Editing a minibinder against a DUF448 protein

The target, a DUF448 domain-containing protein from Actinomycetota: MTTSDTRTAVPERTCIGCRRHRPQSEMIRCALSAHVATVSRTAAGRGAWLCSYECFRTAERKKAFERAWKASISAAIVRDLDEKVRFAFEGVIINMEQFSSTKG

The starting binder, a 64-residue minibinder: SSPYRQFMIREYRRKIEILKSYIRILKRIAKTASKRTRMDIYDMIEDQEDAIDYLRALIRQLQQ

Backbone model:
């Protein structure tokens, strides 16, 4: 008797800051769309994945976004993205303080 | 359901069509790409397919 496999492996991504492999549910996705960088799970284009704000700082210092997106990015774009990334991880930090297994 | 829920479902479906269109472009480019470039393109396609799956899950939640 063949049963349907209802368990799905969570896709893993490599953080562009620390280069660790982690489930994408524990990370944020940054994408460059035409002229705007954004935090989005659904924006078209290359995803650059981060597991923490510290990894954002590391990625910025190392030019990892330019490598991941194969594009030059301006200081204005980086500043706008910095604020969005901070906000995204601020929400994650609040949820993780409960030590929920769903947050890991 | 509310007009807001119907609007959001419509917007998510529109995003799905944009991503599908992008995948078609990527597949076209892959046909004439080198082997290494083709592998990179298929990684991008998988990323877009994961985004589509996420949008479909959001639509399901709104329809319940």
């Amino acid at each position: 008797m063949t049963t349907s496999d209802t368990r799905t492996a969570v896709p893993e991504r490599t953080c562009i800051g620390c280069r660790r492999h982690r489930p994408q549910s524990e990370m944020i996705r940054c994408a460059l769309s035409a002229h705007v960088a954004t935090v989005s799970r659904t924006a078209a284009g290359r995803g650059a994945w981060l597991c923490s704000y510290e990894c954002f700082r590391t990625a910025e210092r190392k030019k990892a976004f330019e490598r991941a997106w194969k594009a030059s990015i301006s200081a204005a774009i980086v500043r706008d993205l910095d604020e969005k990334v901070r906000f995204a991880f601020e929400g994650v930090i609040i949820n993780m303080e409960q030590f929920s297994s769903t947050k890991g | 359901s509310s007009p807001y829920r119907q609007f959001m479902i419509r917007e998510y479906r529109r995003k799905i069509e944009i991503l599908k269109s992008y995948i078609r472009i990527l597949k076209r480019i892959a046909k004439t790409a080198s082997k290494r470039t083709r592998m990179d393109i298929y990684d991008m396609i998988e990323d877009q397919e994961d985004a589509i799956d996420y949008l479909r899950a959001l639509i399901r939640q709104l329809q319940q």

The site combines the target's loop from Arg41 to Gly47 with its nearby Arg13, Arg29 and Lys70. The binder's first helix meets the loop through Lys15, Leu19 and Tyr22. Its second helix contributes Met44, Gln48, Tyr54, Leu55 and three aspartates, at 40, 47 and 50. Every structure and effect here comes from a structural model and is plausible, but unverified by measurement. Each mutant is made from, and compared with, the best design so far, the incumbent.

Up, down, or flat: binding after Ala57Met? Prediction: flat. Neither side chain makes lasting contact with the target from this spot on the second helix, so the extra length apparently adds nothing. The starting design remains the incumbent.

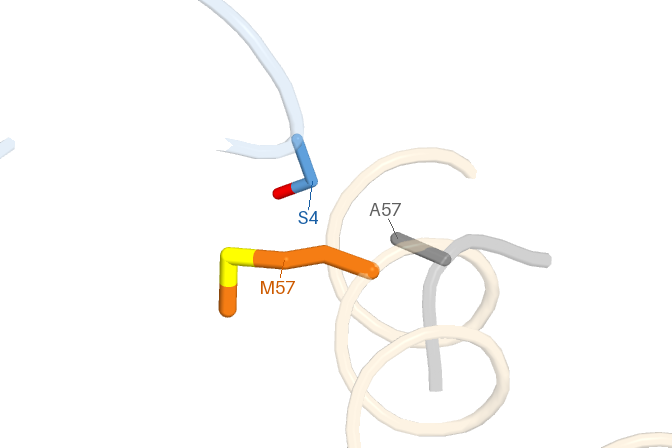
Ala57Met near target Ser4, with the old side chain gray, the new one orange and target residues blue. Only one of the repeated predictions is pictured each time, with dashes for its possible hydrogen bonds; the text follows the consensus of the predictions, so the two can differ.

Compare Tyr54Trp with the incumbent: which binds more tightly? Prediction: the incumbent. Tyr54 lies against the target's Arg41 and Thr42, whereas the mutant cannot be placed reliably. The larger double ring may fit that surface poorly.

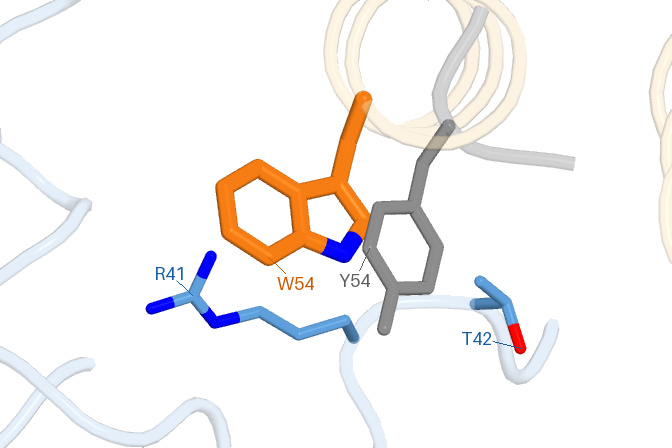
Tyr54Trp with target Arg41 and Thr42.

Assume Ile25Arg is introduced. Does binding drop? Prediction: no, it rises. Neither residue at this first-helix position holds a contact with the target, and the binder's Lys15 even loses its hydrogen bond to target Thr42. The contacts leave the gain unexplained, but this mutant becomes the incumbent.

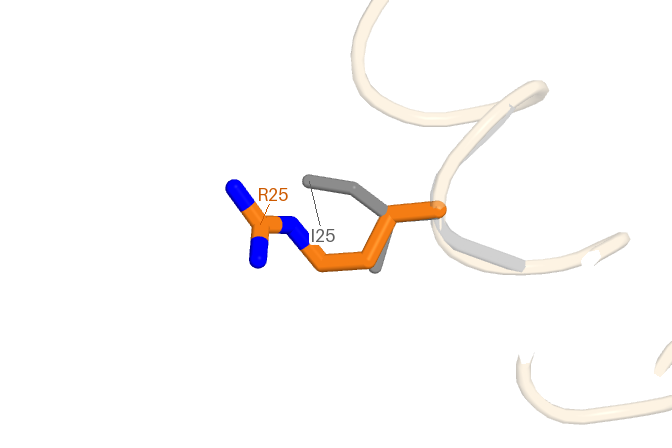
Ile25Arg, with the old binder laid onto the new pose and no target residue near enough to draw.

What does Asp40Leu do to the strength of the complex? Prediction: it weakens it greatly. Asp40 forms salt bridges with the target's Arg46 and Lys70. Leucine is similar in size but uncharged, and losing both pairings probably explains why the model finds no dependable arrangement.

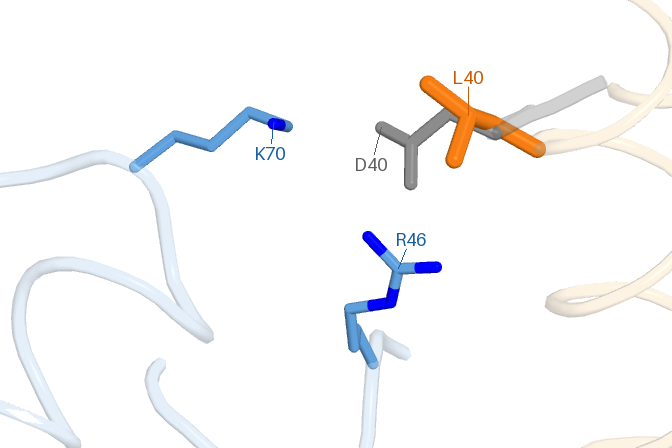
Asp40Leu with target Arg46 and Lys70.

What verdict would you give Asp47Glu/Ala51Gly? Prediction: favourable; binding goes up. Binder Asp47 pairs with the target's Arg13 and Arg29 and hydrogen-bonds to its Gly47 backbone. The longer glutamate gives up Arg13, keeps the other two and adds a hydrogen bond to target Trp49. Ala51 rests on target Thr42, while glycine only grazes Arg41 and Thr42, and binder Asp50 loses a salt bridge to Arg41. The added reach may help, but the credit cannot be divided. Both edits are carried forward.

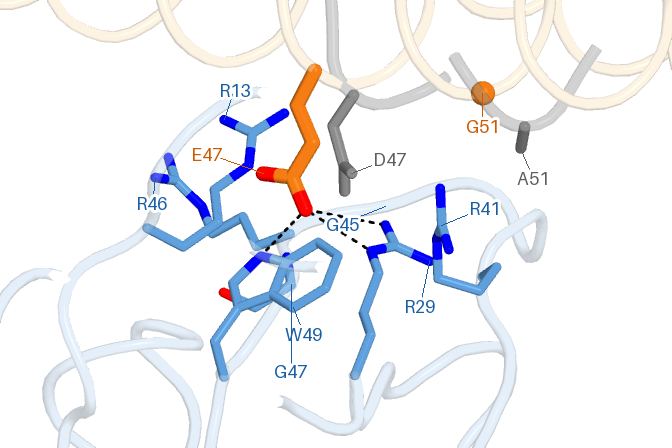
Asp47Glu/Ala51Gly with target Arg13, Arg29, Arg41, Gly45 to Gly47 and Trp49.

Should Tyr22Trp be avoided? Prediction: yes, binding drops sharply. Tyr22 covers the target's Ala44 and Gly45. Tryptophan retains only Ala44, and binder Tyr54 also comes away from target Thr42, suggesting that the bigger ring disturbs how both helices sit.

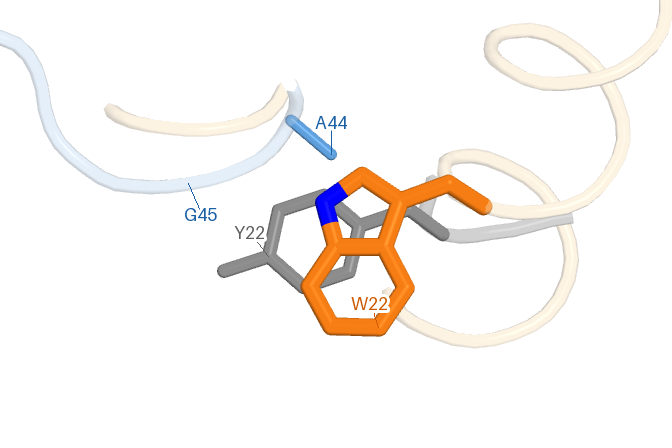
Tyr22Trp with target Ala44 and Gly45.

Up, down, or flat: binding after Leu19Ile/Tyr54Lys? Prediction: far down. Leu19 sits against target Ala44, and Tyr54 against Arg41 and Thr42; the mutant has no trustworthy placement. Isoleucine branches closer to the backbone, and lysine replaces a ring with a positive charge beside an arginine. Either could be responsible.

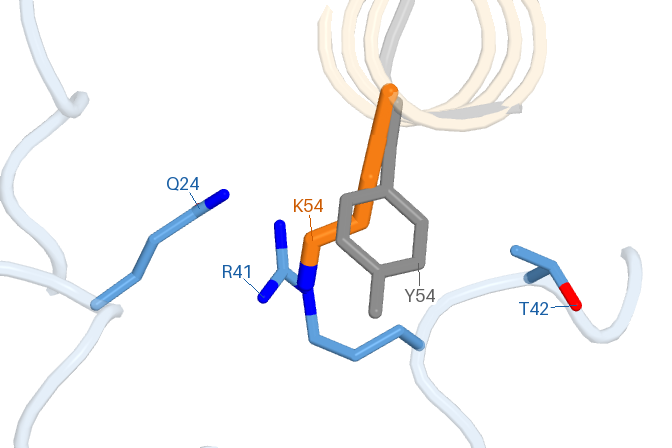
Tyr54Lys with target Gln24, Arg41 and Thr42, the mutant laid onto the earlier pose.

Which binds more tightly, Lys15Gln or the incumbent? Prediction: the mutant. Lys15 by now only brushes target Thr42, whereas glutamine hydrogen-bonds to that residue's backbone. A shorter, neutral amide plausibly suits the exposed loop of this arginine-rich site. Gln15 joins the incumbent.

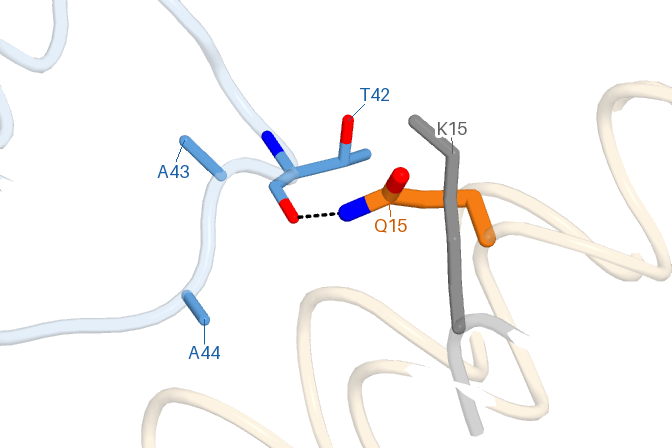
Lys15Gln with target Thr42, Ala43 and Ala44.

Assume Ser1Pro is introduced. Does binding drop? Prediction: no, it stays level. This is the loop at the very start of the binder, where neither residue engages the target. Serine stays.

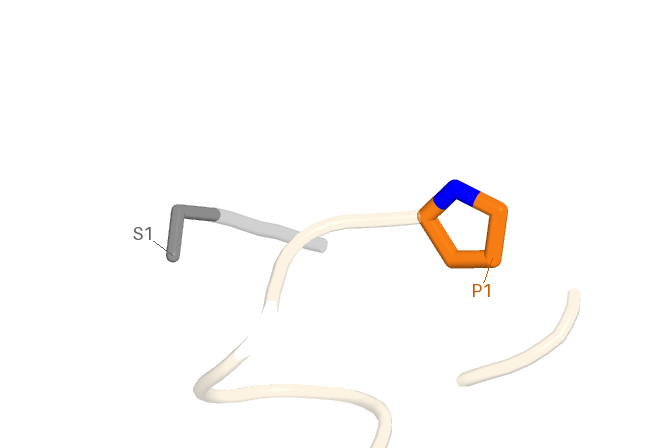
Ser1Pro, with the old binder laid onto the new pose and no target residue within drawing range.

What does Gln48Thr do to the strength of the complex? Prediction: it weakens it. Gln48 hydrogen-bonds to the backbone of target Gly45. Threonine is polar too, but seems too short to reach and makes no persistent contact. Binder Asp50 also loses a hydrogen bond to target Gln24.

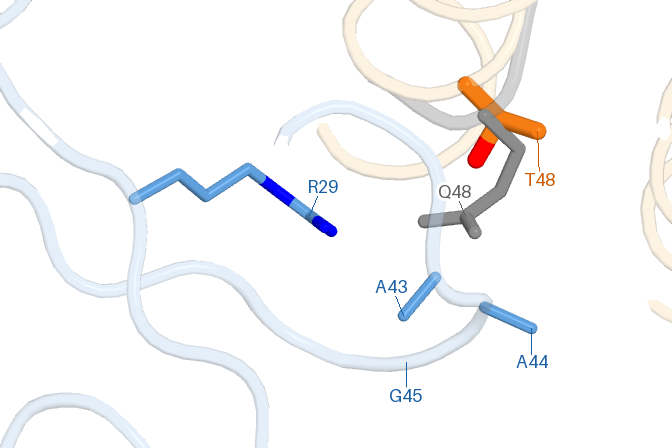
Gln48Thr with target Arg29, Ala43, Ala44 and Gly45.

What verdict would you give Tyr22Phe? Prediction: neutral; binding is flat. Phenylalanine covers the target's Ala44 and Gly45 just as tyrosine does. Taken with the tryptophan result, this suggests that ring size matters here and the hydroxyl is dispensable. The incumbent keeps tyrosine.

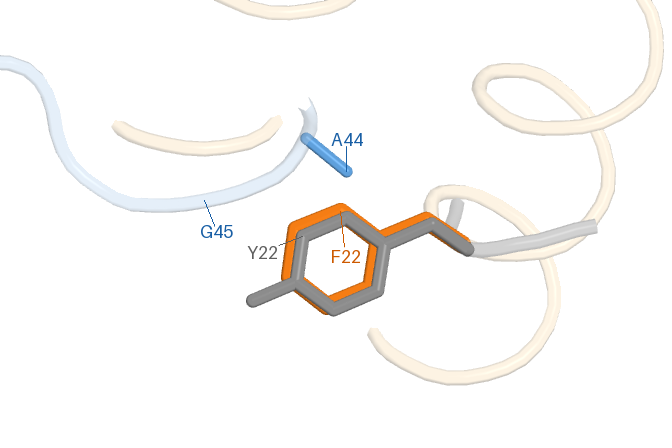
Tyr22Phe with target Ala44 and Gly45.

Should Asp50Arg be avoided? Prediction: yes, binding falls steeply. In the incumbent, Asp50 bridges the target's Arg13 and Arg41 and hydrogen-bonds to its Gln24. Reversing the charge probably turns attraction into repulsion, and the modelled complex becomes uncertain.

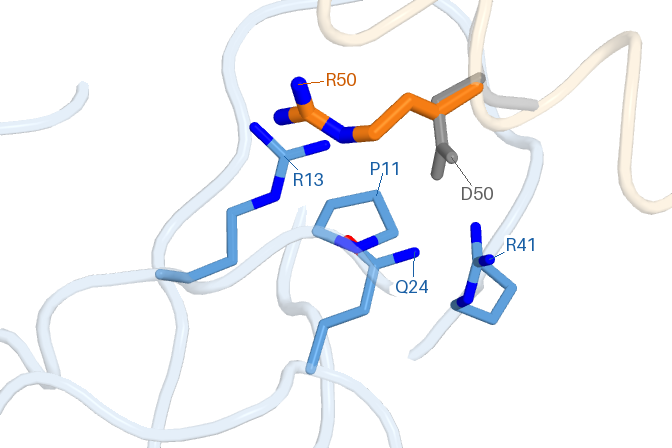
Asp50Arg with target Pro11, Arg13, Gln24 and Arg41, the mutant laid onto the earlier pose.

Up, down, or flat: binding after Tyr4Arg/Gln15Val? Prediction: down, by a wide margin, with no reliable docking. Tyr4, early in the first helix, has no stable target contact. Gln15 bonds to the backbone of target Thr42, which a valine side chain cannot do. That makes valine the likelier cause, though neither edit is tested alone.

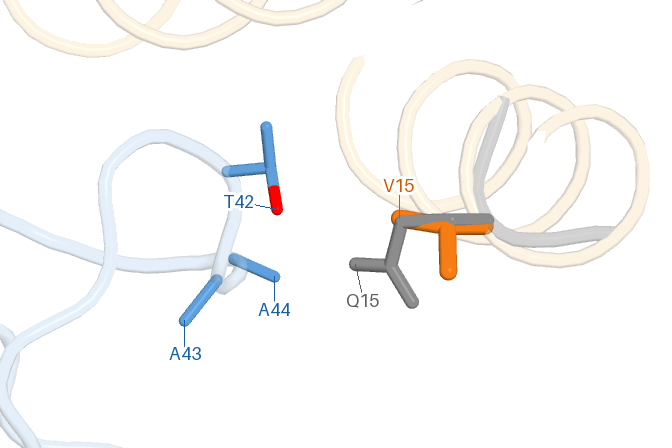
Gln15Val with target Thr42, Ala43 and Ala44, the mutant laid onto the earlier pose.

Compare Asp50Glu with the incumbent: which binds more tightly? Prediction: the incumbent. Glutamate keeps the salt bridge to target Arg13 and leans on Pro11, but loses Arg41 and Gln24. Charge alone seems insufficient: the shorter aspartate apparently places its carboxylate where three partners can share it.

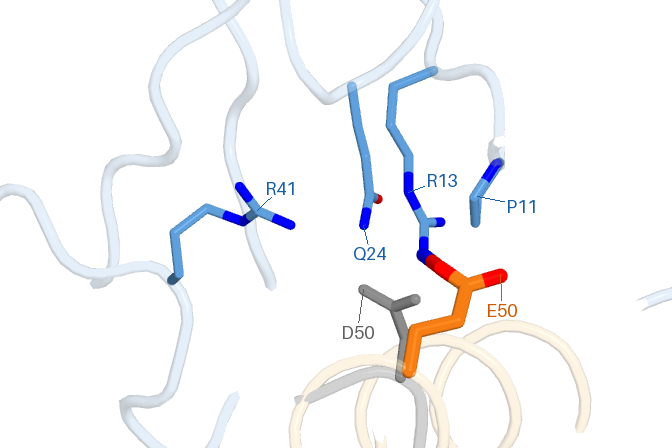
Asp50Glu with target Pro11, Arg13, Gln24 and Arg41.

Assume Met44Phe/Glu47Gln is introduced. Does binding drop? Prediction: yes, severely, and the model cannot settle on a complex. Met44 lies along target Arg46, while Glu47 engages the target's Arg29, Gly47 backbone and Trp49. A rigid ring may fit less well than flexible methionine, and glutamine cannot form the salt bridge to Arg29. Their effects cannot be separated.

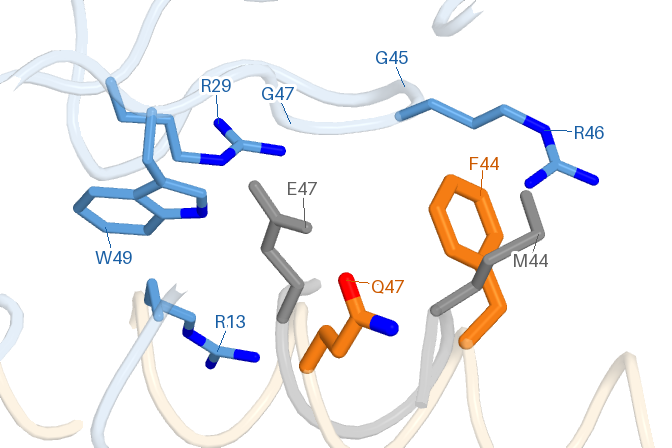
Met44Phe/Glu47Gln with target Arg13, Arg29, Gly45 to Gly47 and Trp49.

What does Arg5Lys/Gly51Tyr do to the strength of the complex? Prediction: it weakens it greatly, leaving the binder's placement in doubt. Arg5 has no regular target partner, and lysine preserves its charge. Gly51 just skims the target's Arg41 and Thr42, so a tyrosine there may find no room, although this pair does not isolate that effect.

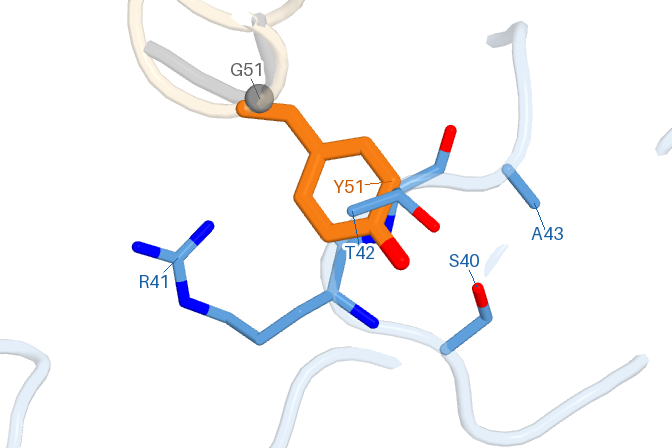
Gly51Tyr with target Ser40 to Ala43, the mutant laid onto the earlier pose.

What verdict would you give Leu19Val? Prediction: unfavourable; binding goes down. Valine touches target Thr42 instead of Ala44, and the binder shifts. Its Gln15 trades the backbone bond for another hydrogen bond to Thr42, its Tyr22 hydrogen-bonds to the target's Gly45 backbone instead of lying against that residue, and its Gln48 switches from the Gly45 backbone to that of Ala43. Leucine's length and shape seem to help keep the loop aligned.

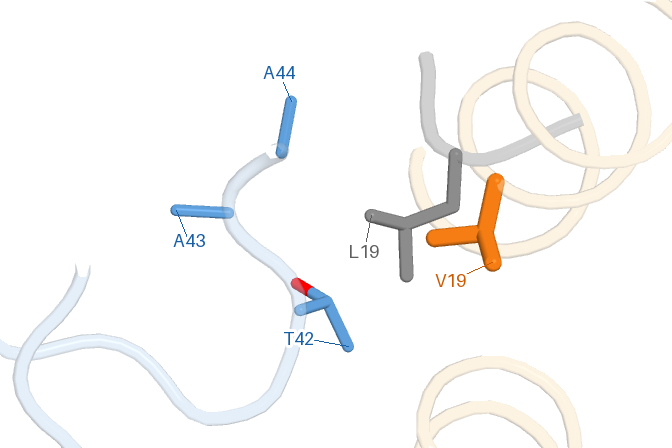
Leu19Val with target Thr42, Ala43 and Ala44.

Should Tyr12His/Thr37Asp be avoided? Prediction: no, it boosts binding. Position 12 is on the first helix and 37 on the second, and neither holds a target contact before or after. Extra negative charge might suit this basic site, but the contacts offer no explanation, and neither edit can claim the gain alone. Both are kept.

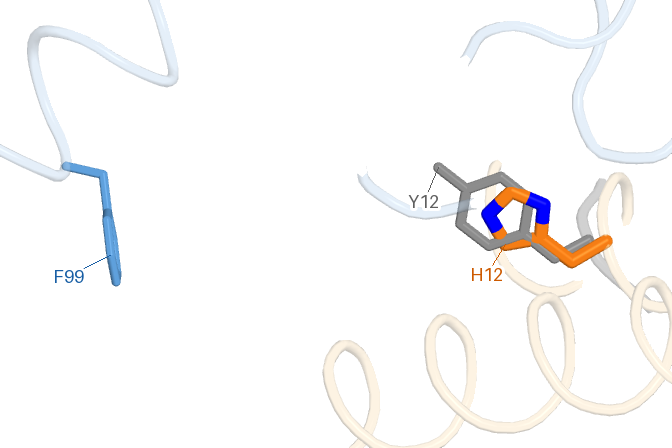
Tyr12His near target Phe99.

That mutant is the overall best, carrying Tyr12His/Lys15Gln/Ile25Arg/Thr37Asp/Asp47Glu/Ala51Gly. It is predicted to bind far better than the start, and the model is confident of its interface.

The final binder: SSPYRQFMIREHRRQIEILKSYIRRLKRIAKTASKRDRMDIYDMIEEQEDGIDYLRALIRQLQQ

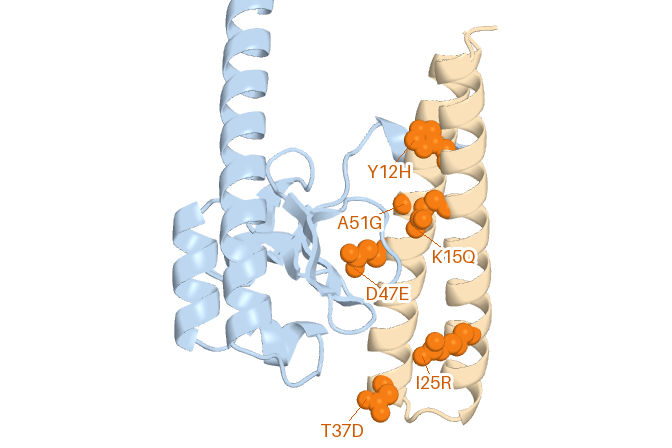
The final complex, target pale blue and binder pale orange, with side chains that differ from the start as orange spheres.

What, then, does this target want? The predictions favour well-placed acids on the binder's second helix: Asp40 for the target's Arg46 and Lys70, Glu47 for its Arg29 and Trp49, and Asp50, rather than glutamate, for its Arg13, Arg41 and Gln24. They also favour glutamines at binder positions 15 and 48, reaching the backbone of target Thr42 and Gly45.

Around these bonds, the modelled interface rests on closely fitted side chains: Leu19 against target Ala44, tyrosine or phenylalanine at 22 over Ala44 and Gly45, and Tyr54 against Arg41 and Thr42. The binder's Met44 and Leu55, never edited alone, lie against target Arg46 and Thr42 respectively, and position 51 is probably best kept small. The predictions argue against removing or reversing the interface's negative charges, putting tryptophan at 22 or 54, and shortening the side chains at 19 or 48.